User: The target is a glutaredoxin from Marinobacter, perhaps one domain of a longer protein: MLHVFKRLFGDSTDTTNSEDSGSVHQQGLTLYYTPTCPFCAKVQWALVKHDLDIDKKNLLTSSGARDELVRGGGKPTVPCLRIERNGEDHWLYESDDIVAYLQKEAQANPRHQS
The starting binder is an antibody Fv, VH then VL: VH: EVQLVESGGGLIQPGGSLRLSCVVSGFTVDNSAMSWIRQAPGKGLEWVSVIFNDGMISYADSVKGRFTISRDSSQNTLYLQMNSLRAEDTAVYYCARYKPNGGAWGQGTLVTVSS VL: DIQMTQSPSPLSASVGDRVTITCQASQDVGDDANWYQQKPGKAPKLLIHDTSNLQAGVPSRFSGSGSGTDFTFTISSLQPEDIATYYCQQDRNPPQTFGGGTKVEIK

The two are predicted to dock like this:
Amino acid sequence: MLHVFKRLFGDSTDTTNSEDSGSVHQQGLTLYYTPTCPFCAKVQWALVKHDLDIDKKNLLTSSGARDELVRGGGKPTVPCLRIERNGEDHWLYESDDIVAYLQKEAQANPRHQS
Amino acid sequence: EVQLVESGGGLIQPGGSLRLSCVVSGFTVDNSAMSWIRQAPGKGLEWVSVIFNDGMISYADSVKGRFTISRDSSQNTLYLQMNSLRAEDTAVYYCARYKPNGGAWGQGTLVTVSS
Amino acid sequence: DIQMTQSPSPLSASVGDRVTITCQASQDVGDDANWYQQKPGKAPKLLIHDTSNLQAGVPSRFSGSGSGTDFTFTISSLQPEDIATYYCQQDRNPPQTFGGGTKVEIK
């Protein structure tokens, strides 16, 4: 039941089962963004380029996401990457720093090998 | 086997509209970043638009406000709605799938905007 | 938008020659430069991604190097089947802009 539900109605944590286009969900990463933000587009492209599947929260449609961002990161600006590691949260702002972090994350998780 | 097949190109007057289609197989259109790229006759490649996995969209400045990228997962098809066409929009239009270690391009469809 | 400036264009060389094409980005793109080959009437084909990584099945005579704003594509020994137009592309930021292309011809 739950497995079928997740496949039918979408789940950003679902890994693809296609042999030619799969990505592996990365635990502990959440991107806070808005659809019209150019710096967010840069980060979205980095996710695509490195074949990274992470949780994403659109501040315009995700209930409570803006409040989480302000409370945790200290400001409502996007993009921001929340990094949950070793029981701690780190809130990384600045698109270039986020891209650099994601590049390192992709190198540690070998979905890009060929 | 991954395939992308464009259609809908043709001859149109300036100010007219066309909708391009790209039917894909071997993958699901909403599982990849999908792009339109064009090439004017005798010229280089120009990126036009992208739709990301999560539905976020970006356009080249030259087409913003006139072109709309979209997809229909039930038809496994990518679209480009082109309005207010100009002579400088004359090009072969390719749809393309991005993958980190490669990708796939369609064969292209020719759009000619001329009086 | 990030501009990619390619040179030379065009380029004539003999079979067996070393061919070098350069590409300069208007902003730092790290290692996010790609090289495409396009033959007449065909879609572009990716040869090299992320500056220096050859796609599967691409002959070892093709290579790439550089970083930041300056990138180089090399064919170590030009073969007749390498007659094509070559494009660089940055894929760090949308729009993923292409260079103007370099048409490689046999003398």
How does this design sit on the target?

Advisor: No lab measurement stands behind any of this: the structures are modelled, and each effect is called from how a structure prediction model rates the interface. Residues are numbered sequentially along each chain. Glutaredoxins are small redox enzymes, and the modelled site covers part of the helix bearing C40, A41, Q44, W45, V48 and K49, plus the nearby loop around P35. On HC, F52 lies against Q44, W45 and V48, M56 covers P35, C40, A41 and Q44, and D54 pairs with K56. Y98 rests on W45, V48 and K49, and P100 on K49. On LC, D32, D50 and D91 all form salt bridges with K49, while P94 touches A41 and W45.

User: First step: HC M56L in CDR-H2, HC N101G in CDR-H3 and LC N93T in CDR-L3. Give a verdict on the trio: tighter, looser, or same binding?

Advisor: Same, by prediction, so the starting design remains the running best. L56 still covers the target's P35, C40 and A41, trading Q44 for Y33. G101 gives up only a marginal contact, and T93 loses most of N93's hold on K42. One greasy side chain replacing another at 56 probably explains the small effect.

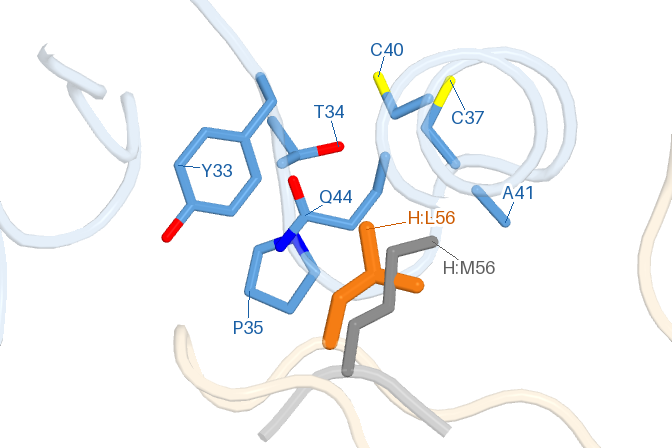
HC M56L, with the old side chain in gray, the new one in orange and the target's Y33, T34, P35, C37, C40, A41 and Q44 in blue. Each close-up shows one of several predicted models, with close polar atoms joined by dashes; the text goes by what most predictions agree on, which may be fewer bonds.

User: Next, HC G26S and HC N31D, both in CDR-H1, with HC R97G in CDR-H3. Could I trouble you to assess whether they turn this binder into a better or a worse binder?

Advisor: Neither; it is predicted to stay comparable, and the running best is unchanged. Positions 26 and 31 have no steady contact before or after, and R97 only grazed the target's D20. The pose moves a little, and A33 gains contact with W45. Residues this far from the target probably have little direct say.

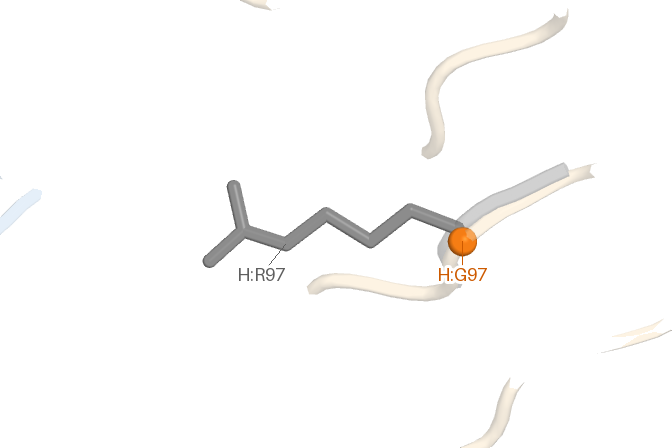
HC R97G, with the old binder laid onto the new pose and no target residue close enough to be drawn.

User: Now HC A33L in CDR-H1 and LC P94G in CDR-L3. Tell me whether this pair leaves the binder binding the target better or worse than the running best.

Advisor: Neither; predicted binding looks about equal, and nothing is carried forward. L33 reaches W45 as well as V48, whereas G94 loses A41 and keeps only a light touch on W45. The pose shifts, with I57 gaining a backbone hydrogen bond to P35 while Y98 loses K49 and LC N93 loses K42. The larger side chain at 33 may offset the missing one at 94.

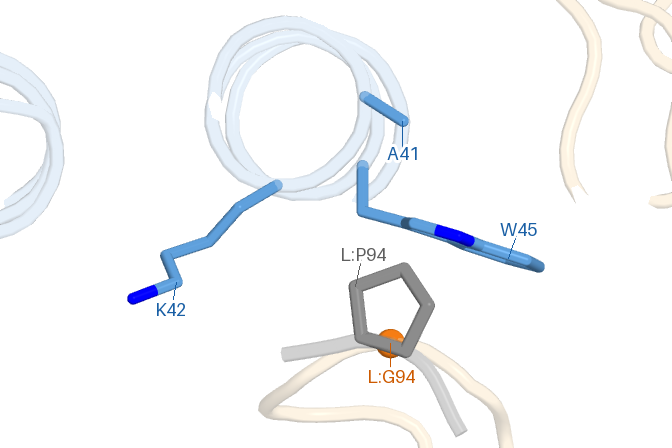
LC P94G beside the target's A41, K42 and W45.

User: Take HC G26Y in CDR-H1, HC F52K in CDR-H2 and LC D32Q in CDR-L1. Does the combination favour binding or disfavour it?

Advisor: It disfavours binding, and by a large margin in the prediction, so the running best stands. F52 had been lying on Q44, W45 and V48, and D32 had been paired with K49. With all three mutations in, the model no longer settles on a reliable placement, so new contacts can't be read. A likely reason is charge: K52 puts a positive group on a largely greasy patch, and Q32 cannot form a salt bridge with K49.

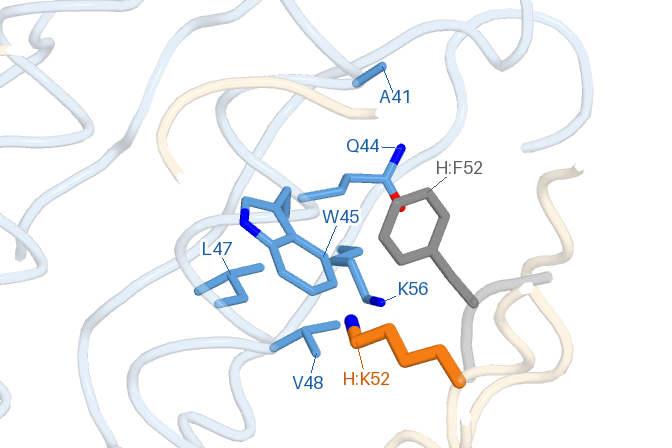
HC F52K, with the target's A41, Q44, W45, L47, V48 and K56.

User: HC M56L comes back, this time with HC P100Y in CDR-H3. If you can, please tell me: does the binder become less sticky toward the target?

Advisor: Yes, less sticky, according to the prediction, and the running best is kept. L56 holds all of M56's contacts and adds Y33, and Y100 still rests on K49 as P100 did. The pose shifts, but the contacts don't explain the loss. Since M56L was about level in its earlier company, suspicion leans toward P100Y, though no step tests it alone.

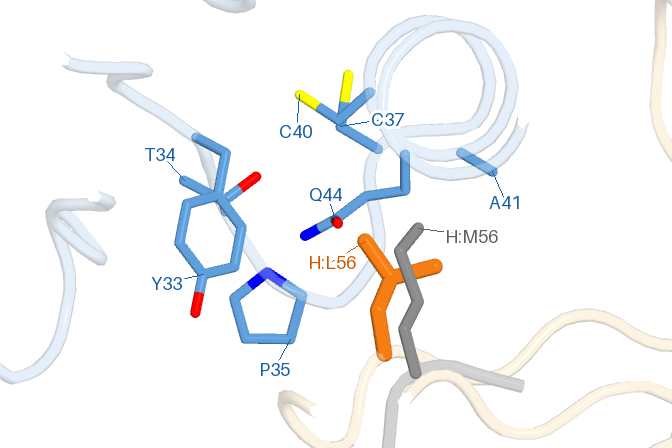
HC M56L in the variant that also carries P100Y, with the target's Y33, T34, P35, C37, C40, A41 and Q44.

User: Still on the starting design: HC P100G in CDR-H3 and LC P94H in CDR-L3. True or false: together they strengthen binding to the target.

Advisor: True, predicted binding improves, and by a lot. Both mutations are carried forward in the new running best. H94 keeps A41 and W45, adds K42, and forms a hydrogen bond to W45. G100 swaps its packing on K49 for a backbone hydrogen bond with V48. Elsewhere HC K99 pairs with D51 and LC N93 bonds to K42, while Y98 lets go of K49. Histidine is both aromatic and polar, which may suit a spot beside a tryptophan, but the two mutations aren't separated here.

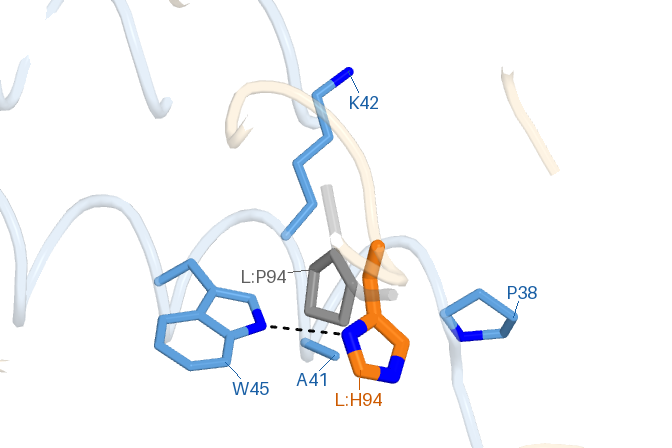
LC P94H, with the old binder laid onto the new pose and the target's P38, A41, K42 and W45.

User: On that design, HC M56I in CDR-H2, HC G100P, which restores the original proline, and LC R92K in CDR-L3. Give a verdict on the set: tighter, looser, or same binding?

Advisor: Tighter, the model predicts, and all three go into the new running best. I56 sits on Y33, C40, A41 and Q44, much as M56 did, and P100 is back on K49. K92 only grazes W45 and Q103. I57 gains a backbone hydrogen bond with P35, and the backbone of LC D91 gains one to W45. Against that, A33 loses V48, V50 loses W45 and D54 loses a hydrogen bond to Q44. With gains and losses this mixed, the contacts don't single out a cause.

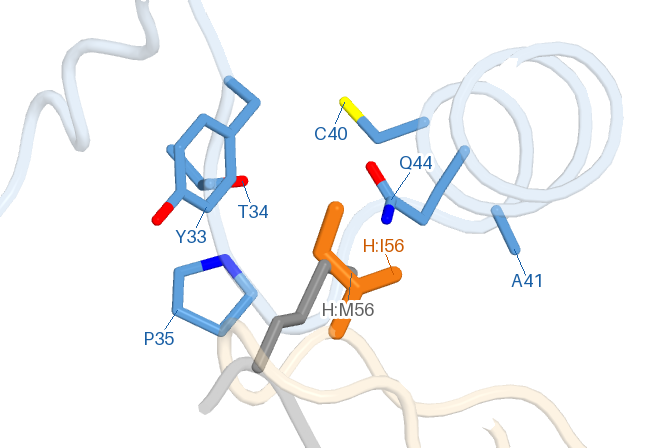
HC M56I beside the target's Y33, T34, P35, C40, A41 and Q44.

User: Three neighbours in CDR-H2 now: HC F52I, HC I56T and HC I57Y. Could I trouble you to assess whether they turn this binder into a better or a worse binder?

Advisor: A worse binder, and far worse as predicted; the running best stays. I52 loses V48. T56 drops Y33 and C40, picks up P35 and makes a hydrogen bond to Q44. Y57 loses the backbone hydrogen bond with P35 and merely brushes the loop. P100 also comes off K49, and LC H94 off A41. Losing greasy and aromatic surface at 52 and 56 probably hurts, though the shares can't be split.

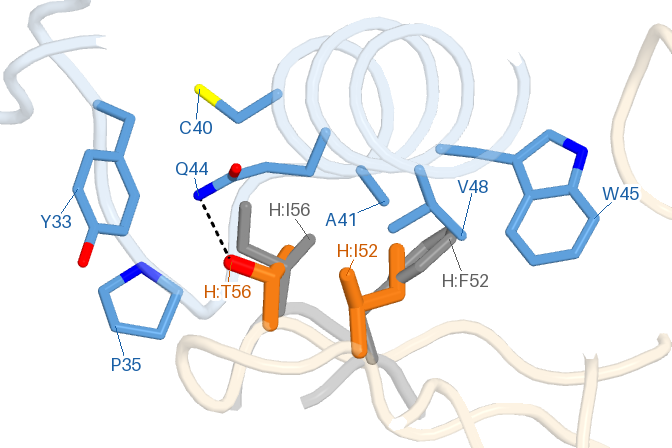
HC I56T and HC F52I, with the target's Y33, P35, C40, A41, Q44, W45 and V48.

User: Next, HC Y98F in CDR-H3 and LC D91E in CDR-L3. Tell me whether this pair leaves the binder binding the target better or worse than the running best.

Advisor: Worse, in the prediction, so neither is kept. F98 is reduced to a light touch on W45, where Y98 had packed on W45 and V48. E91 keeps its backbone hydrogen bond to W45 but loses the salt bridge with K49, even though its charge is the same. LC K92 gains a hydrogen bond to Q103. The lost salt bridge may be part of the cost.

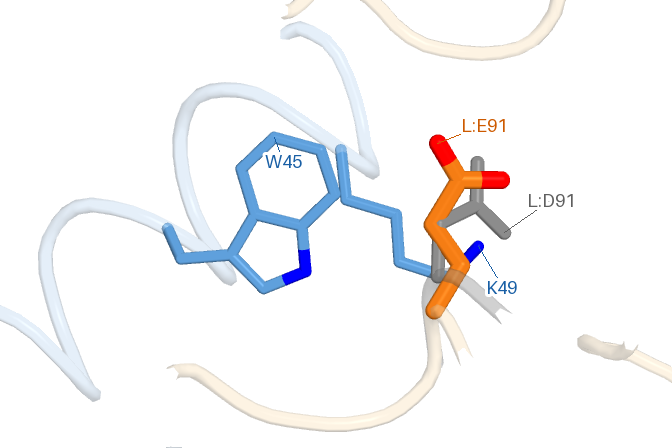
LC D91E beside the target's W45 and K49.

User: HC N31R in CDR-H1 and HC I57T in CDR-H2. Does the pair favour binding or disfavour it?

Advisor: Neither, it seems; predicted binding is about level and the running best is unchanged. R31 makes no steady contact, just like N31. T57 keeps the backbone hydrogen bond with P35. That bond doesn't come from the side chain, which probably explains why the swap is tolerated.

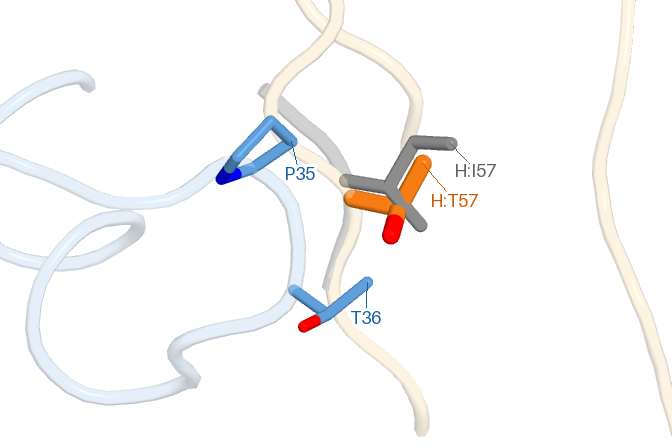
HC I57T, with the old binder laid onto the new pose and the target's P35 and T36.

User: Back in CDR-H2, with HC D54F, HC I56T and HC I57L. If you can, please tell me: does the binder become less sticky toward the target?

Advisor: Yes, it is predicted to be less sticky, and the running best holds. F54 touches more of the target, namely L31, Y33, Q44, L47 and K56, but gives up D54's salt bridge with K56. T56 again trades Y33 and C40 for P35 and a hydrogen bond to Q44. L57 keeps the backbone bond with P35, and LC H94 loses A41. More contact at 54 evidently isn't enough; the polar residue at 56 may be part of the trouble.

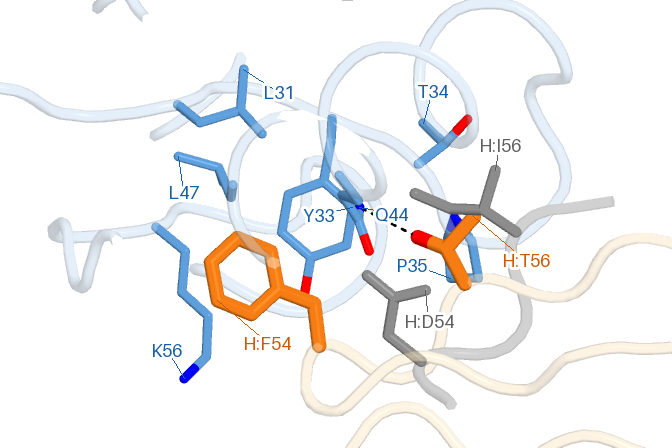
HC I56T and HC D54F, with the target's L31, Y33, T34, P35, Q44, L47 and K56.

User: HC Y98L in CDR-H3 and LC P95R in CDR-L3. True or false: together they strengthen binding to the target.

Advisor: False; predicted binding gets far weaker, and the running best remains. L98 still packs on W45 but loses V48. Position 95 has no steady contact before or after, yet the whole antibody is modelled in a different pose. The listed contacts don't account for so large a drop.

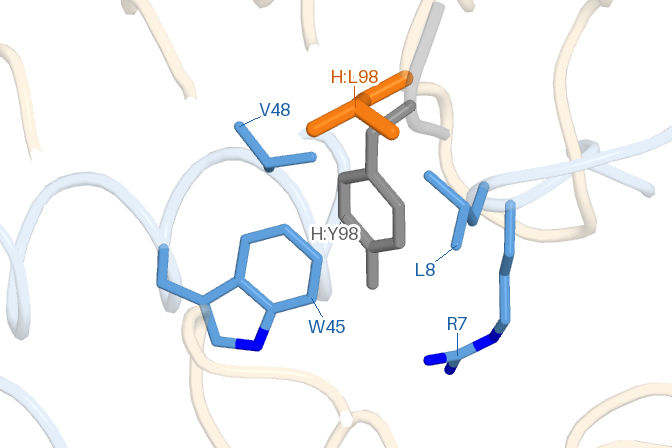
HC Y98L, with the old binder laid onto the new pose and the target's R7, L8, W45 and V48.

User: HC Y98L again, now with HC D54S in CDR-H2. Give a verdict on the pair: tighter, looser, or same binding?

Advisor: Same, as far as the prediction goes, so the running best is unchanged. L98 once more keeps W45 and loses V48. S54 gives up the salt bridge with K56, but it hydrogen-bonds to Q44 and, through its backbone, to Y33. Those new bonds may make up for the lost charge pair. The result also suggests that Y98L alone wasn't behind the previous collapse, which points toward P95R.

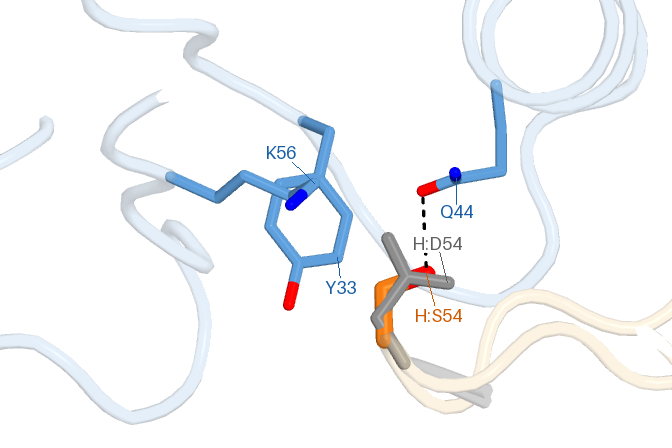
HC D54S beside the target's Y33, Q44 and K56.

User: HC G55R in CDR-H2 and HC Y98K in CDR-H3. Could I trouble you to assess whether they turn this binder into a better or a worse binder?

Advisor: A worse binder, by a wide margin in the prediction; the running best stays. G55 had only brushed P35, while Y98 packed on W45 and V48. The model finds no trustworthy placement for the variant, so its contacts can't be read. K98 swaps an aromatic ring for a positive charge close to the target's own K49, a plausible source of repulsion.

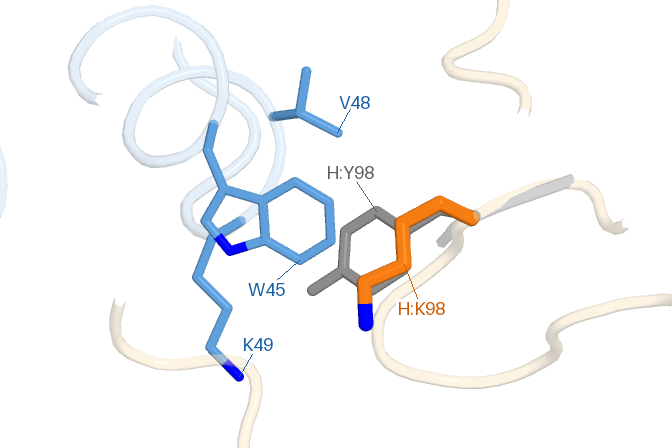
HC Y98K, with the variant laid onto the earlier design's pose and the target's W45, V48 and K49.

User: Two changes in CDR-L3: LC D91S and LC H94W. Tell me whether they leave the binder binding the target better or worse than the running best.

Advisor: Worse, and the predicted drop is large, so neither is carried forward. S91 keeps the backbone hydrogen bond to W45 but loses the salt bridge with K49. W94 stays on W45 but loses A41 and K42. P100 also moves from K49 to D51. Removing the negative charge that faced K49 probably contributes, as it may have with D91E.

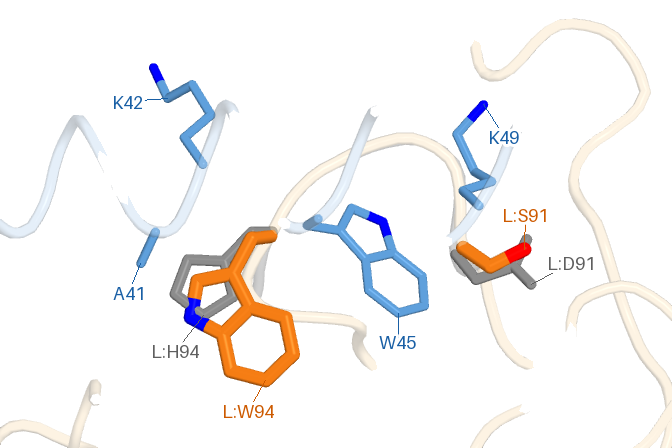
LC H94W and LC D91S, with the target's A41, K42, W45 and K49.

User: HC D54S returns, paired with HC S58D, also in CDR-H2. Does the pair favour binding or disfavour it?

Advisor: It favours binding, the model predicts, and both mutations join the new running best. S54 hydrogen-bonds to Q44 and packs on K56 in place of the salt bridge. D58 rests on P38 and A41, where S58 had only grazed A41. LC Q96 loses W45. Because D54S was about level in its earlier pairing, the fuller contact at 58 is the likelier source of the gain, though S58D isn't tested alone.

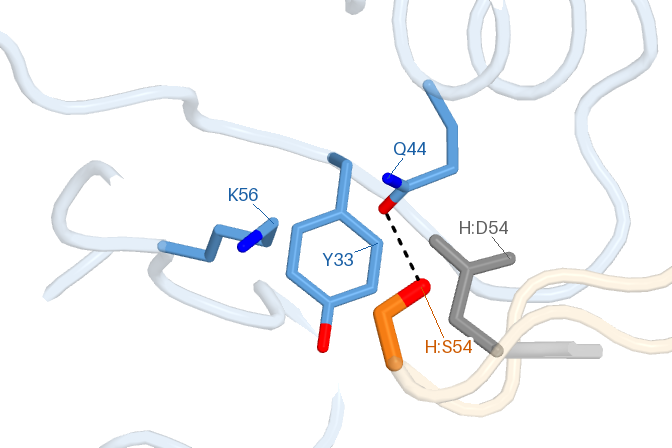
HC D54S, in the variant that also carries S58D, with the target's Y33, Q44 and K56.

User: From there, HC F52Y and HC D58Q, both in CDR-H2. If you can, please tell me: does the binder become less sticky toward the target?

Advisor: Yes, less sticky, by prediction, and the running best is kept. Y52 holds Q44, W45 and V48 but loses A41; Q58 holds A41 but loses P38. The pose shifts too, costing I57 its backbone hydrogen bond with P35 and P100 its contacts with W45 and V48. The extra hydroxyl on Y52 may fit poorly against a mostly greasy surface.

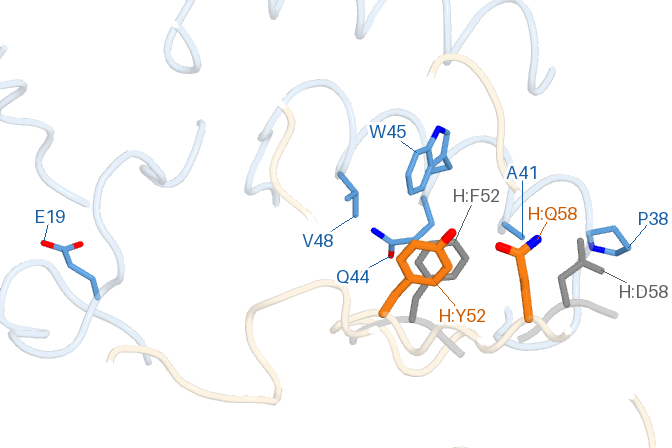
HC F52Y and HC D58Q, with the target's E19, P38, A41, Q44, W45 and V48.

User: HC F52L in CDR-H2, HC Y98R in CDR-H3 and LC D50G in CDR-L2. True or false: together they strengthen binding to the target.

Advisor: False; predicted binding gets much weaker, and the running best stands. F52 had covered A41, Q44, W45 and V48, and Y98 had packed on W45. D50 no longer touched the target in this design. The model again gives no dependable placement. R98, like K98 before it, brings positive charge near K49, which may be one reason.

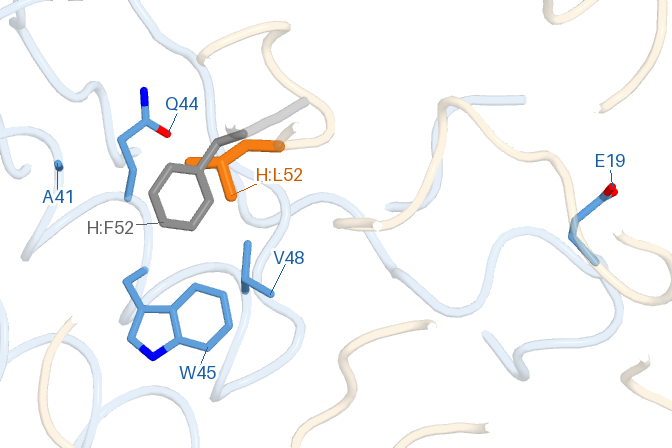
HC F52L, with the target's E19, A41, Q44, W45 and V48.

User: So which design comes out on top, and what separates it from the start?

Advisor: The best is the one that gained HC D54S and S58D. It differs from the start by HC D54S, M56I and S58D and LC R92K and P94H, and is predicted to bind far better than the start. Its sequence, VH then VL: VH: EVQLVESGGGLIQPGGSLRLSCVVSGFTVDNSAMSWIRQAPGKGLEWVSVIFNSGIIDYADSVKGRFTISRDSSQNTLYLQMNSLRAEDTAVYYCARYKPNGGAWGQGTLVTVSS VL: DIQMTQSPSPLSASVGDRVTITCQASQDVGDDANWYQQKPGKAPKLLIHDTSNLQAGVPSRFSGSGSGTDFTFTISSLQPEDIATYYCQQDKNHPQTFGGGTKVEIK

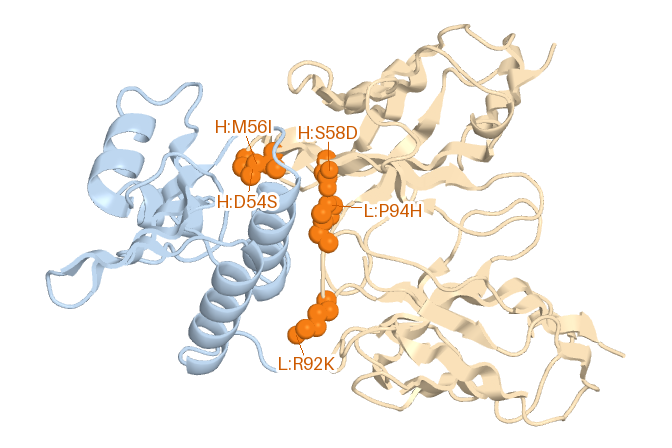
The whole final complex, with the target in pale blue, the binder in pale orange and the side chains that differ from the start as orange spheres.

User: What does this target want from a binder?

Advisor: The predictions favor a greasy, aromatic core over the helix around W45, ringed by a few well-placed polar groups. At HC 52, keep phenylalanine: K, I, Y and L all appear only in losing combinations. At HC 56, a greasy side chain suits Y33, C40, A41 and Q44; isoleucine is in the best design, leucine can be tolerated, and threonine appears only in losses. At HC 57, the backbone bond to P35 seems to matter more than the side chain, since threonine is tolerated.

HC 54 can be serine or aspartate, while phenylalanine there came with a loss. Aspartate at HC 58 looks helpful, resting on P38 and A41. HC 98 wants tyrosine against W45; leucine can pass, but lysine and arginine both came with collapses. Proline at HC 100 serves well, though glycine also featured in an improvement.

On LC, keep negative charge facing K49, with aspartate at 32 and 91; even glutamate at 91 came with a loss. Histidine at 94 suits A41, K42 and W45 better than tryptophan appears to. Avoid adding positive charge close to K49, and be wary of arginine at LC 95, even though that position touches nothing. Most of these mutations were tried in company, so each lesson is a lead to test singly, not a settled rule.